# Mutations in a minibinder designed against L-2-amino-thiazoline-4-carboxylic acid hydrolase

The target was L-2-amino-thiazoline-4-carboxylic acid hydrolase from Spirochaetota.

Target sequence: MNEQNETRTLQLFYAGLMVDAAANFEHFGVAQQVREKKAREQAVAAPAQLAQLGIRSPRELFERFSGIFGCARWELAELEGGVVQAETRSCLACAIAKKRGGGKPCELYCINPFRGLAQALNPARELEVQETLWEGGRCLFRLS

Starting binder sequence: GKITLEEFKEAVEKLKKKLEENEEGEFDLDVYIDAYDQAQDLLQEVDDEEQEEVRKVFDEFMDKFDDIFFKFQNGKSAAESN

Predicted structure:
Amino acid sequence: MNEQNETRTLQLFYAGLMVDAAANFEHFGVAQQVREKKAREQAVAAPAQLAQLGIRSPRELFERFSGIFGCARWELAELEGGVVQAETRSCLACAIAKKRGGGKPCELYCINPFRGLAQALNPARELEVQETLWEGGRCLFRLS
Amino acid sequence: GKITLEEFKEAVEKLKKKLEENEEGEFDLDVYIDAYDQAQDLLQEVDDEEQEEVRKVFDEFMDKFDDIFFKFQNGKSAAESN
């Protein structure tokens, strides 16, 4: 197995692990508490994570996560006012979670991490979730 | 590179068959992972405005993909205790 396929294999197992975790949090009734705790911890950790990952802009945020996690292939557009729009028509974690009947994984390790990192770049930035694959045909995020 | 809905359906069905053959034969993880990447590429290239049918076709591929992954993830096979 070459290094590219090892990375893709790790990305697959990572998605599976996060889906399994989210399902267990829902099953035992602690999902909201975990989401809140992790969001607080993410806010503290985000500045160091930006530095370690080399993320210096909203565009780099989505591009870096595509390369590292591989769940989604974010297509980016720049809108008026410097707003970055990110769209994907597929997400490995969402597909697995919906198939297996597990809990929604999106806030635990996509939306809230993106929001935390975006706010660490600039506290005035807001991540707006327009649509998700959980309920619709795509994930569509806007970061102002 | 745009493709039509018909081309998309045919290509994804071929990838689904590749998953099935790979699972039944001597399993090759590279073939398995590459099939997912190719399905994602096709999804990005399909030009058809009939999004419901595109979604249905892709989801059927992902159903098979995850059936295989579930076995890997949980270590399930017809494992025997001897």

All structures and binding outcomes were computed, and none was measured experimentally.

## 1. L43A and D66E

The calculation strongly disfavored L43A with D66E, and the parent sequence was kept. In binder helix 2, L43 had packed against target loop residues R89 and S90, with a backbone hydrogen bond to R89. In helix 3, D66 had contacted target I96 and K99 and formed a salt bridge with R100. Alanine may have been too small to fill leucine's place, but the variant yielded no reliable bound structure in which to check this.

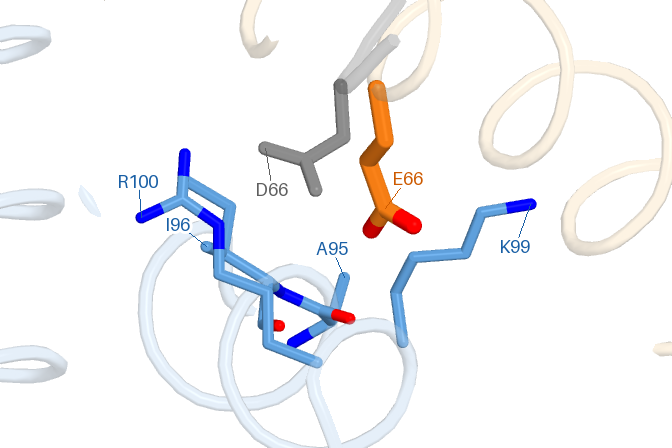
D66E beside target A95, I96, K99 and R100, with the old side chain in gray, the new one in orange and target residues in blue. Each close-up shows one of several predicted models, with close polar atoms joined by dashes; some don't hold up in repeat predictions, and the text doesn't count them.

## 2. L43R, F70Q and F72L

With L43R, F70Q and F72L, the modelled interaction became much weaker, and no dependable complex emerged. L43R put a positive charge where leucine had lain against target R89, a possible source of repulsion. The other mutations removed helix 3 rings that had rested on target R100 and F13, respectively. The parent sequence stayed.

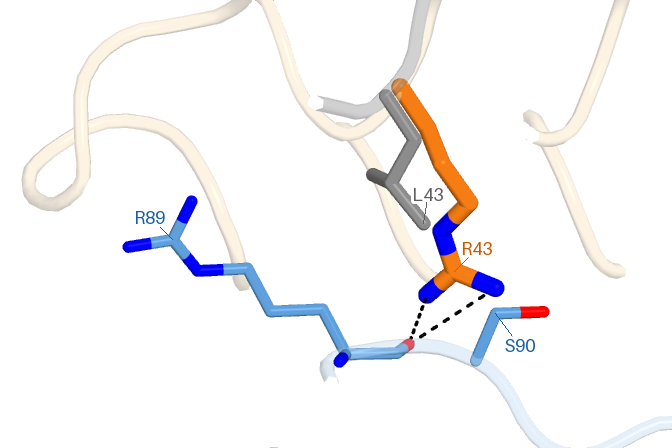
L43R with target R89 and S90.

## 3. I33T, R55L and F65M

The combination of I33T, R55L and F65M was heavily disfavored by the calculation and discarded. Its placement on the target was uncertain. Binder I33 (helix 2) and F65 (helix 3) had both covered target L12, with I33 also reaching R8, while binder R55 had hydrogen-bonded to the backbone of target R89 and G137. Poorer nonpolar cover of L12 was one plausible cause.

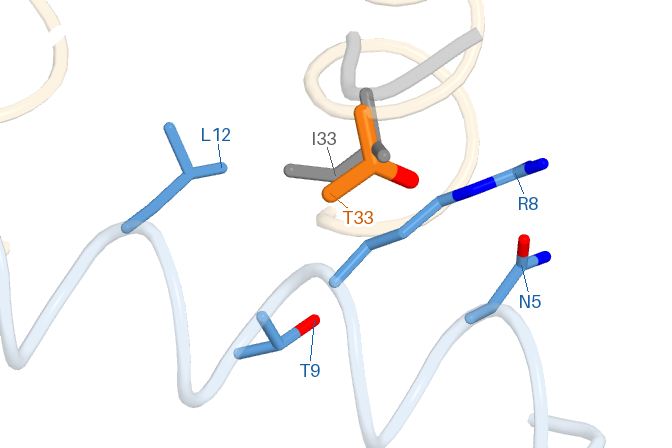
I33T with target N5, R8, T9 and L12.

## 4. D34T, F69L and F70Y

D34T, F69L and F70Y together weakened the modelled interaction and were not retained. Binder F69 had spread across target helical residues L12, F13, G16 and I96, whereas leucine only grazed L12, I96 and R100. Y70 kept the packing on target R100, and position 34 lost only a marginal contact with target N5. The missing ring at 69 therefore seemed the likeliest cause, although binder Q73 gained contact with target F13.

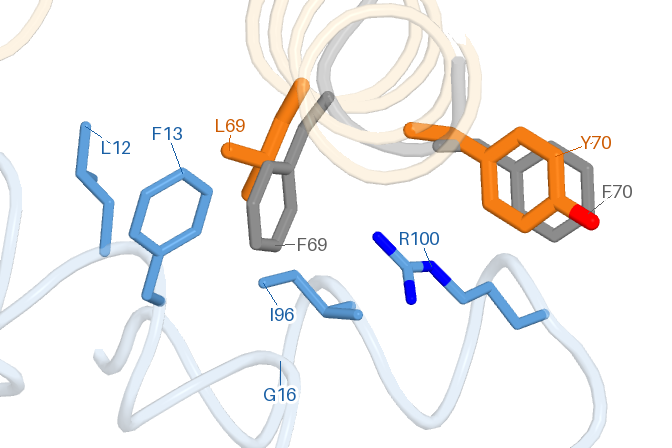
F69L and F70Y with target L12, F13, G16, I96 and R100.

## 5. D34W and D67Y

The calculation disfavored D34W with D67Y, leaving the parent sequence in place. The aspartates, in helices 2 and 3, had only brushed target N5 and K99, and neither aromatic replacement found a steady partner. Binder L29 lost contact with target M1, while binder I33 gained packing on target T9 and binder D63 a salt bridge with target K99. These mixed changes did not clearly explain the result.

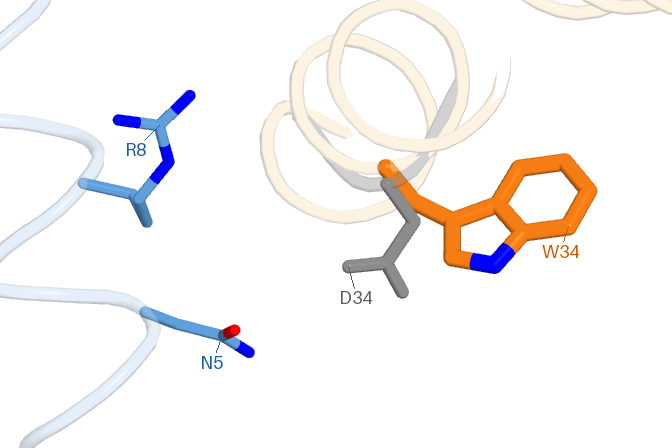
D34W with target N5 and R8.

## 6. L43E and Q44N

The modelled interaction was weaker with L43E and Q44N, and the variant was dropped. Despite a charge complementary to target R89, E43 made little contact with R89 or S90 and lost leucine's backbone hydrogen bond. Position 44 remained peripheral. Binder D48 gained a salt bridge with target R89, but binder D37 lost its backbone hydrogen bond to target R73. Close packing at 43 appeared to matter more than opposite charge.

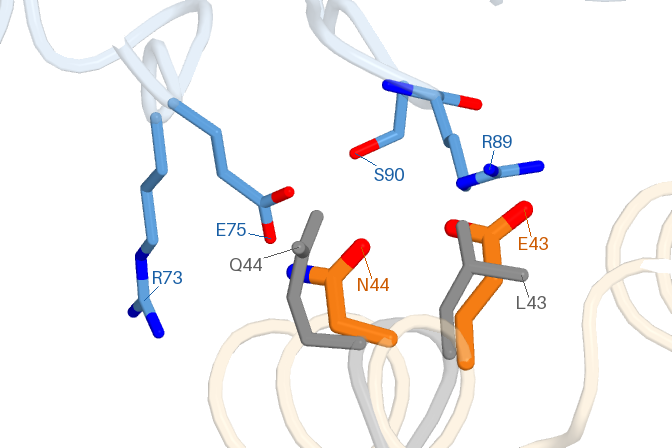
L43E and Q44N with target R73, E75, R89 and S90.

## 7. D30Q, D66L and F70Y

D30Q, D66L and F70Y strengthened the modelled interaction, and this variant became the parent sequence. L66 gave up the salt bridge with target R100 but packed on A95 as well as I96 and K99, a helical surface whose nonpolar groups probably suited leucine. Binder Q30 preserved the hydrogen bond to target N5, while Y70 made only slight contacts.

Binder D63 exchanged packing on target K99 for a salt bridge, and binder V46 gained a backbone hydrogen bond to target R89. The hydrogen bond from binder Q40 to target R73 and the contact of binder F69 with target G16 were lost. D66L offered the clearest explanation, but it was not tested alone.

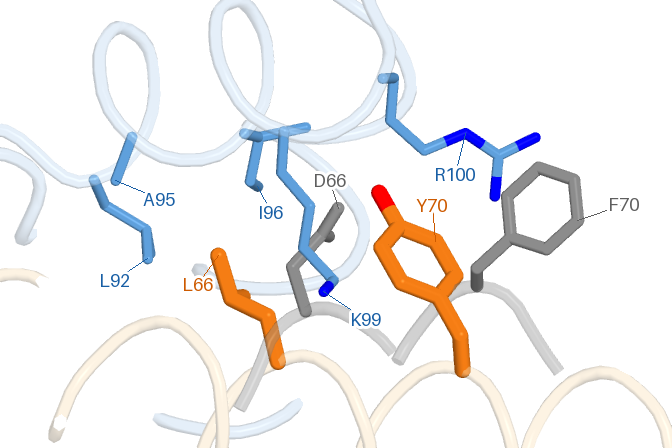
D66L and F70Y with target L92, A95, I96, K99 and R100.

## 8. I33F and Q51L

The calculation favored I33F with Q51L, and both were carried forward. In the parent sequence, binder I33 packed only on target R8, whereas the larger phenylalanine spanned N5, R8 and L12 along the target helix. In binder helix 3, Q51 had lacked a steady partner, but leucine packed on target loop residues R89, G137 and R138. Either mutation could have helped by burying more surface.

Binder D48 also gained a salt bridge with target R89. The gain came despite lost contacts at binder Q44 and R55, and despite binder D48 and R55 approaching the like charges of target E87 and K98, respectively.

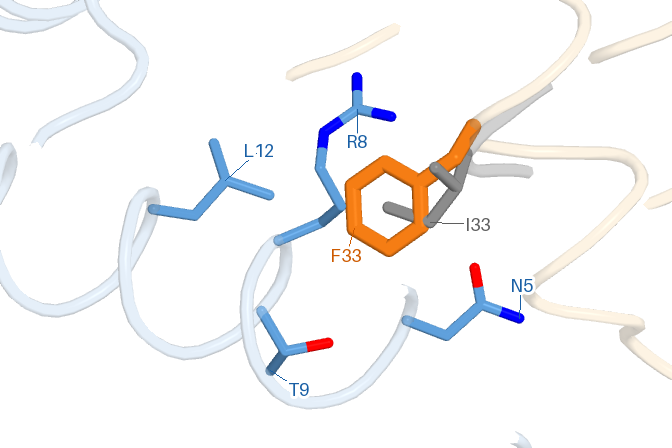
I33F with target N5, R8, T9 and L12.

## 9. Q40Y, L43W and Q44Y

Introducing Q40Y, L43W and Q44Y into helix 2 gave a weaker modelled interaction, so the parent sequence was kept. Y40 traded a hydrogen bond with target S90 for one to the R73 backbone, W43 kept leucine's contacts with target R89, and Y44 packed on target E75 and R89. However, binder V46 lost its backbone hydrogen bond to target R89, and binder M62 left target A95. The bulky rings may have shifted the binder, though the contacts did not single out a cause.

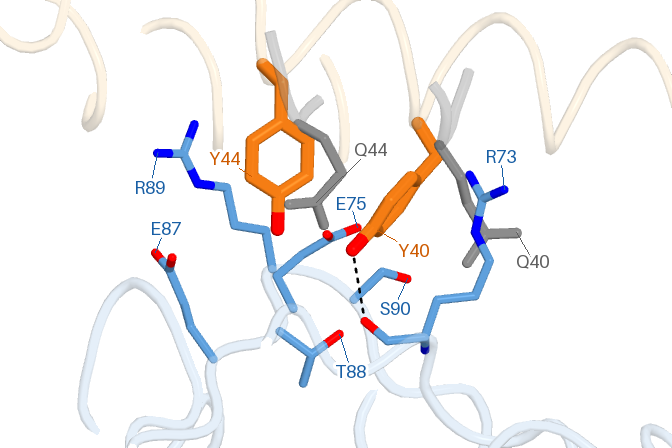
Q40Y and Q44Y with target R73, E75, E87, T88, R89 and S90.

## 10. M62F and L66R

M62F with L66R, both in helix 3, was strongly disfavored by the calculation and was not kept. F62 extended methionine's contact with target A95 to L92 and I96. R66, however, made only glancing contact with target I96, where leucine had covered A95, I96 and K99, and binder D67 lost its salt bridge with K99. A positive charge probably fitted poorly near target K99 and R100, although crowding by F62 could not be excluded.

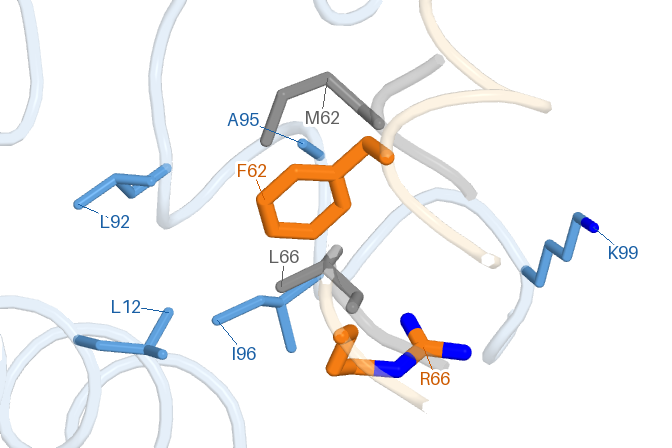
L66R and M62F with target L12, L92, A95, I96 and K99.

## 11. L29Q and D67Y

L29Q and D67Y left the modelled interaction essentially unchanged, and the parent sequence stood. In helix 2, Q29 kept leucine's packing on target N5, lost M1 and added a hydrogen bond to T9. Y67 gave up the salt bridge with target K99, as did binder D63. Either these salt bridges contributed little, or new contacts at target T9, including one from binder F69, offset their loss.

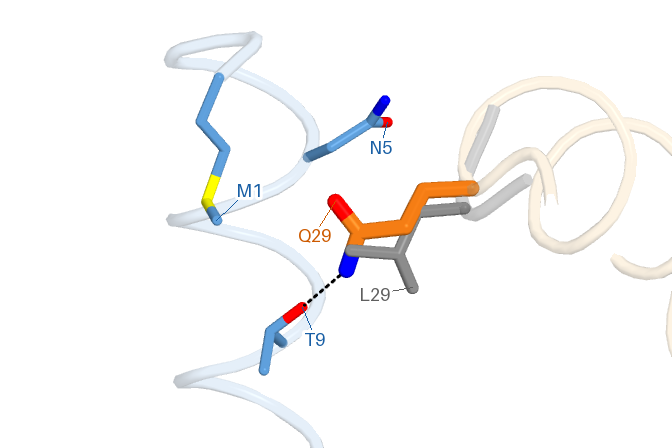
L29Q with target M1, N5 and T9.

## 12. Q40E and D63G

The calculation was indifferent to Q40E with D63G, and neither was adopted. E40 preserved glutamine's hydrogen bond to target S90 and added a salt bridge with R73. G63 lost both the salt bridge and the backbone hydrogen bond to target K99. The changes may have cancelled, particularly as glycine tends to destabilize a helix.

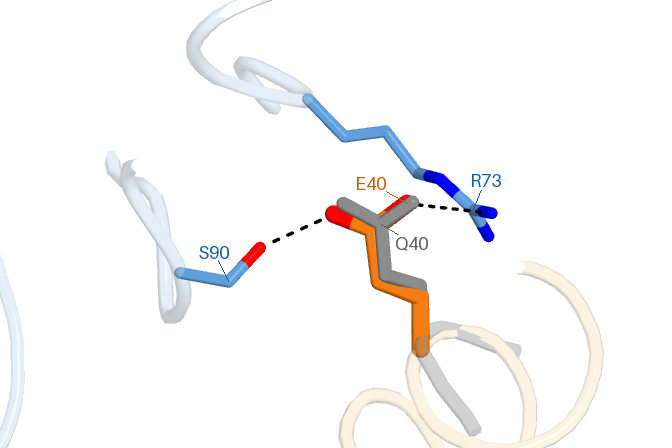
Q40E with target R73 and S90.

## 13. Q44T and E52T

No appreciable change in the modelled interaction followed Q44T and E52T, so the parent sequence remained. Binder Q44 had only skimmed target R73, E75 and R89, and T44 was similarly marginal. In helix 3, T52 lost glutamate's faint contacts with target G136 and G137. Binder R55 switched its hydrogen bonding from the target G136 backbone to R89 and G137. There had apparently been little to lose at either mutated position.

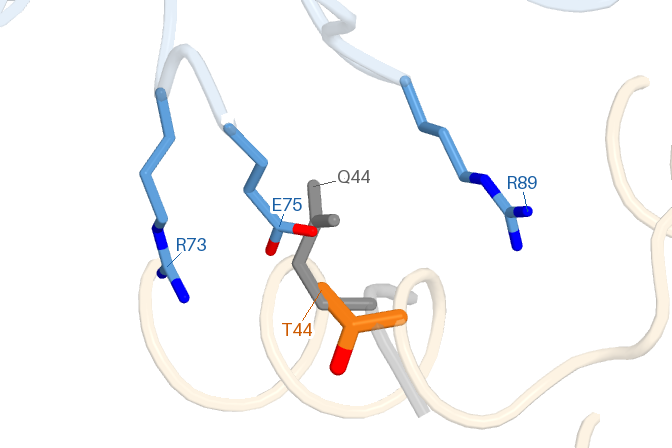
Q44T with target R73, E75 and R89.

## 14. Y36H and Q73M

Y36H with Q73M was neither favored nor disfavored by the calculation and was set aside. In helix 2, histidine lay loosely against target R8 and L92, much as tyrosine had. In helix 3, methionine packed on target F13 just as glutamine had. The similar contacts were consistent with the neutral result.

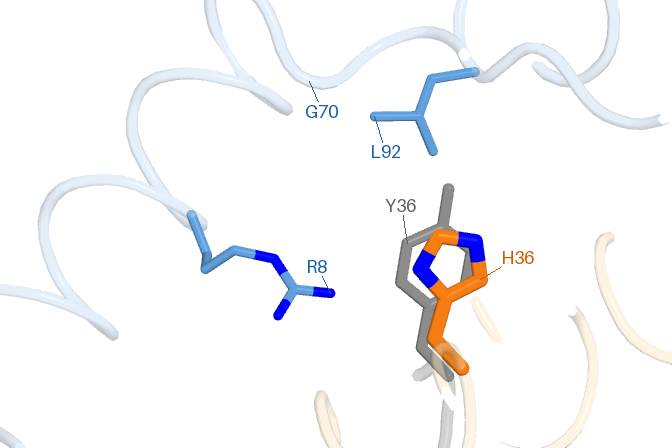
Y36H with target R8, G70 and L92.

## 15. Q30T, L43W and V46D

Q30T, L43W and V46D made the modelled interaction far weaker, with no trustworthy binding geometry, and the parent sequence was retained. Binder Q30 had hydrogen-bonded to target N2 and N5, which the shorter threonine might not reach. Binder L43 and loop residue V46 had both made backbone hydrogen bonds to target R89. Added bulk and charge there may have disturbed that arrangement, but the individual effects were unresolved.

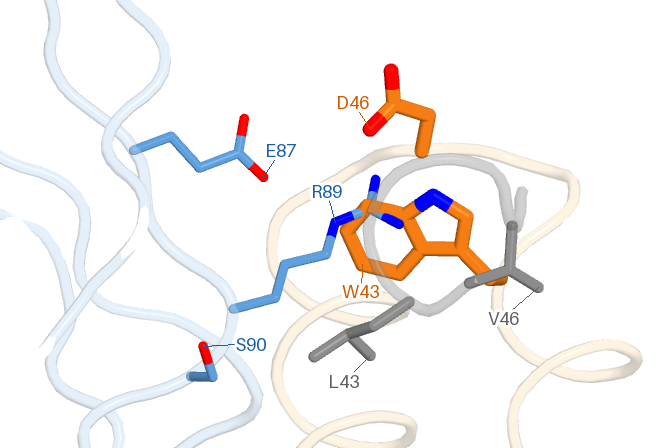
L43W and V46D with target E87, R89 and S90, with the variant laid onto the earlier design's pose.

## 16. Q44R and R55S

The modelled interaction grew stronger with Q44R and R55S, and both were adopted. Where glutamine had made only passing contacts, R44 formed salt bridges with target strand residues E75 and E87, despite lying near the positive R89. S55 lost arginine's contacts with target G136 but still packed on G137. It also removed a positive charge near target K98, which now formed a salt bridge with binder D59. Better charge matching at either site could have accounted for the gain.

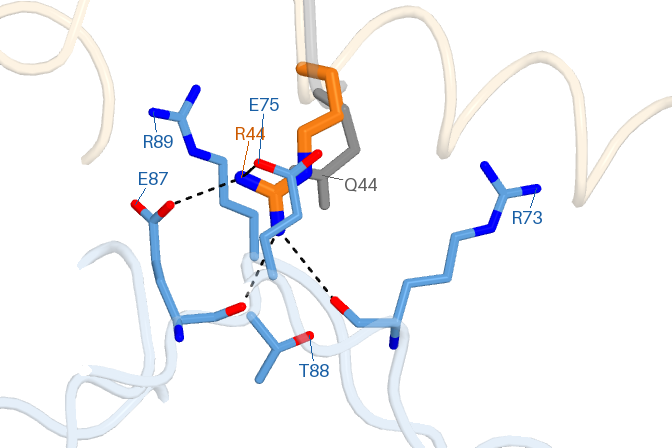
Q44R with target R73, E75, E87, T88 and R89.

## The final design and what the target favored

Variant 16 was the best overall, and the calculation strongly favored it over the starting design. It carried D30Q, I33F, Q44R, Q51L, R55S, D66L and F70Y, and its interface was predicted with confidence.

Final binder sequence: GKITLEEFKEAVEKLKKKLEENEEGEFDLQVYFDAYDQAQDLLREVDDEELEEVSKVFDEFMDKFLDIFYKFQNGKSAAESN

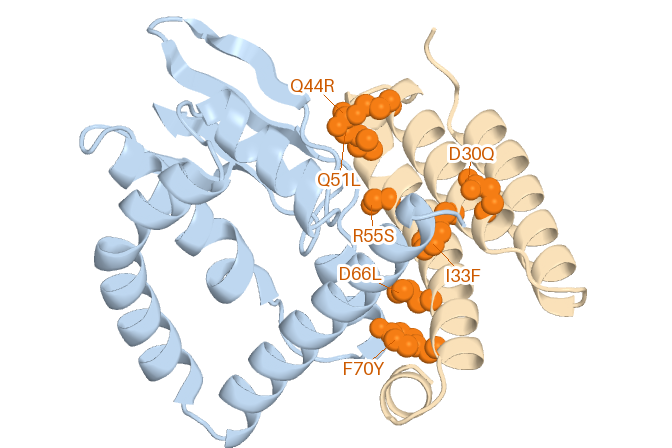
The final complex, with the target in pale blue, the binder in pale orange and side chains that differ from the start as orange spheres.

Because mutations were always combined, preferences at single positions remained inferences. The predictions favored nonpolar cover of the target helices: aromatic binder residues at 33, 65 and 69 around target L12, and binder M62 and L66 on the A95–K99 surface. At the target loops, they favored leucine at binder 43 and 51 against R89 and were compatible with a small serine at 55.

Around this packing, the favored design matched the target's polar groups. Binder Q30 hydrogen-bonded to target N2 and N5, and binder Q40 to target R73 and S90. Binder R44 paired with target E75 and E87. Binder aspartates at 37, 41, 48, 59, 63 and 67 met target arginines and lysines, although those at 63 and 67 were each replaced in a variant without net cost.

The predictions argued against replacing binder L43, since every variant that did so was disfavored. They also cautioned against arginine at 66, losing the ring at 69, and adding aromatic bulk at 34 or across 40, 43 and 44 together.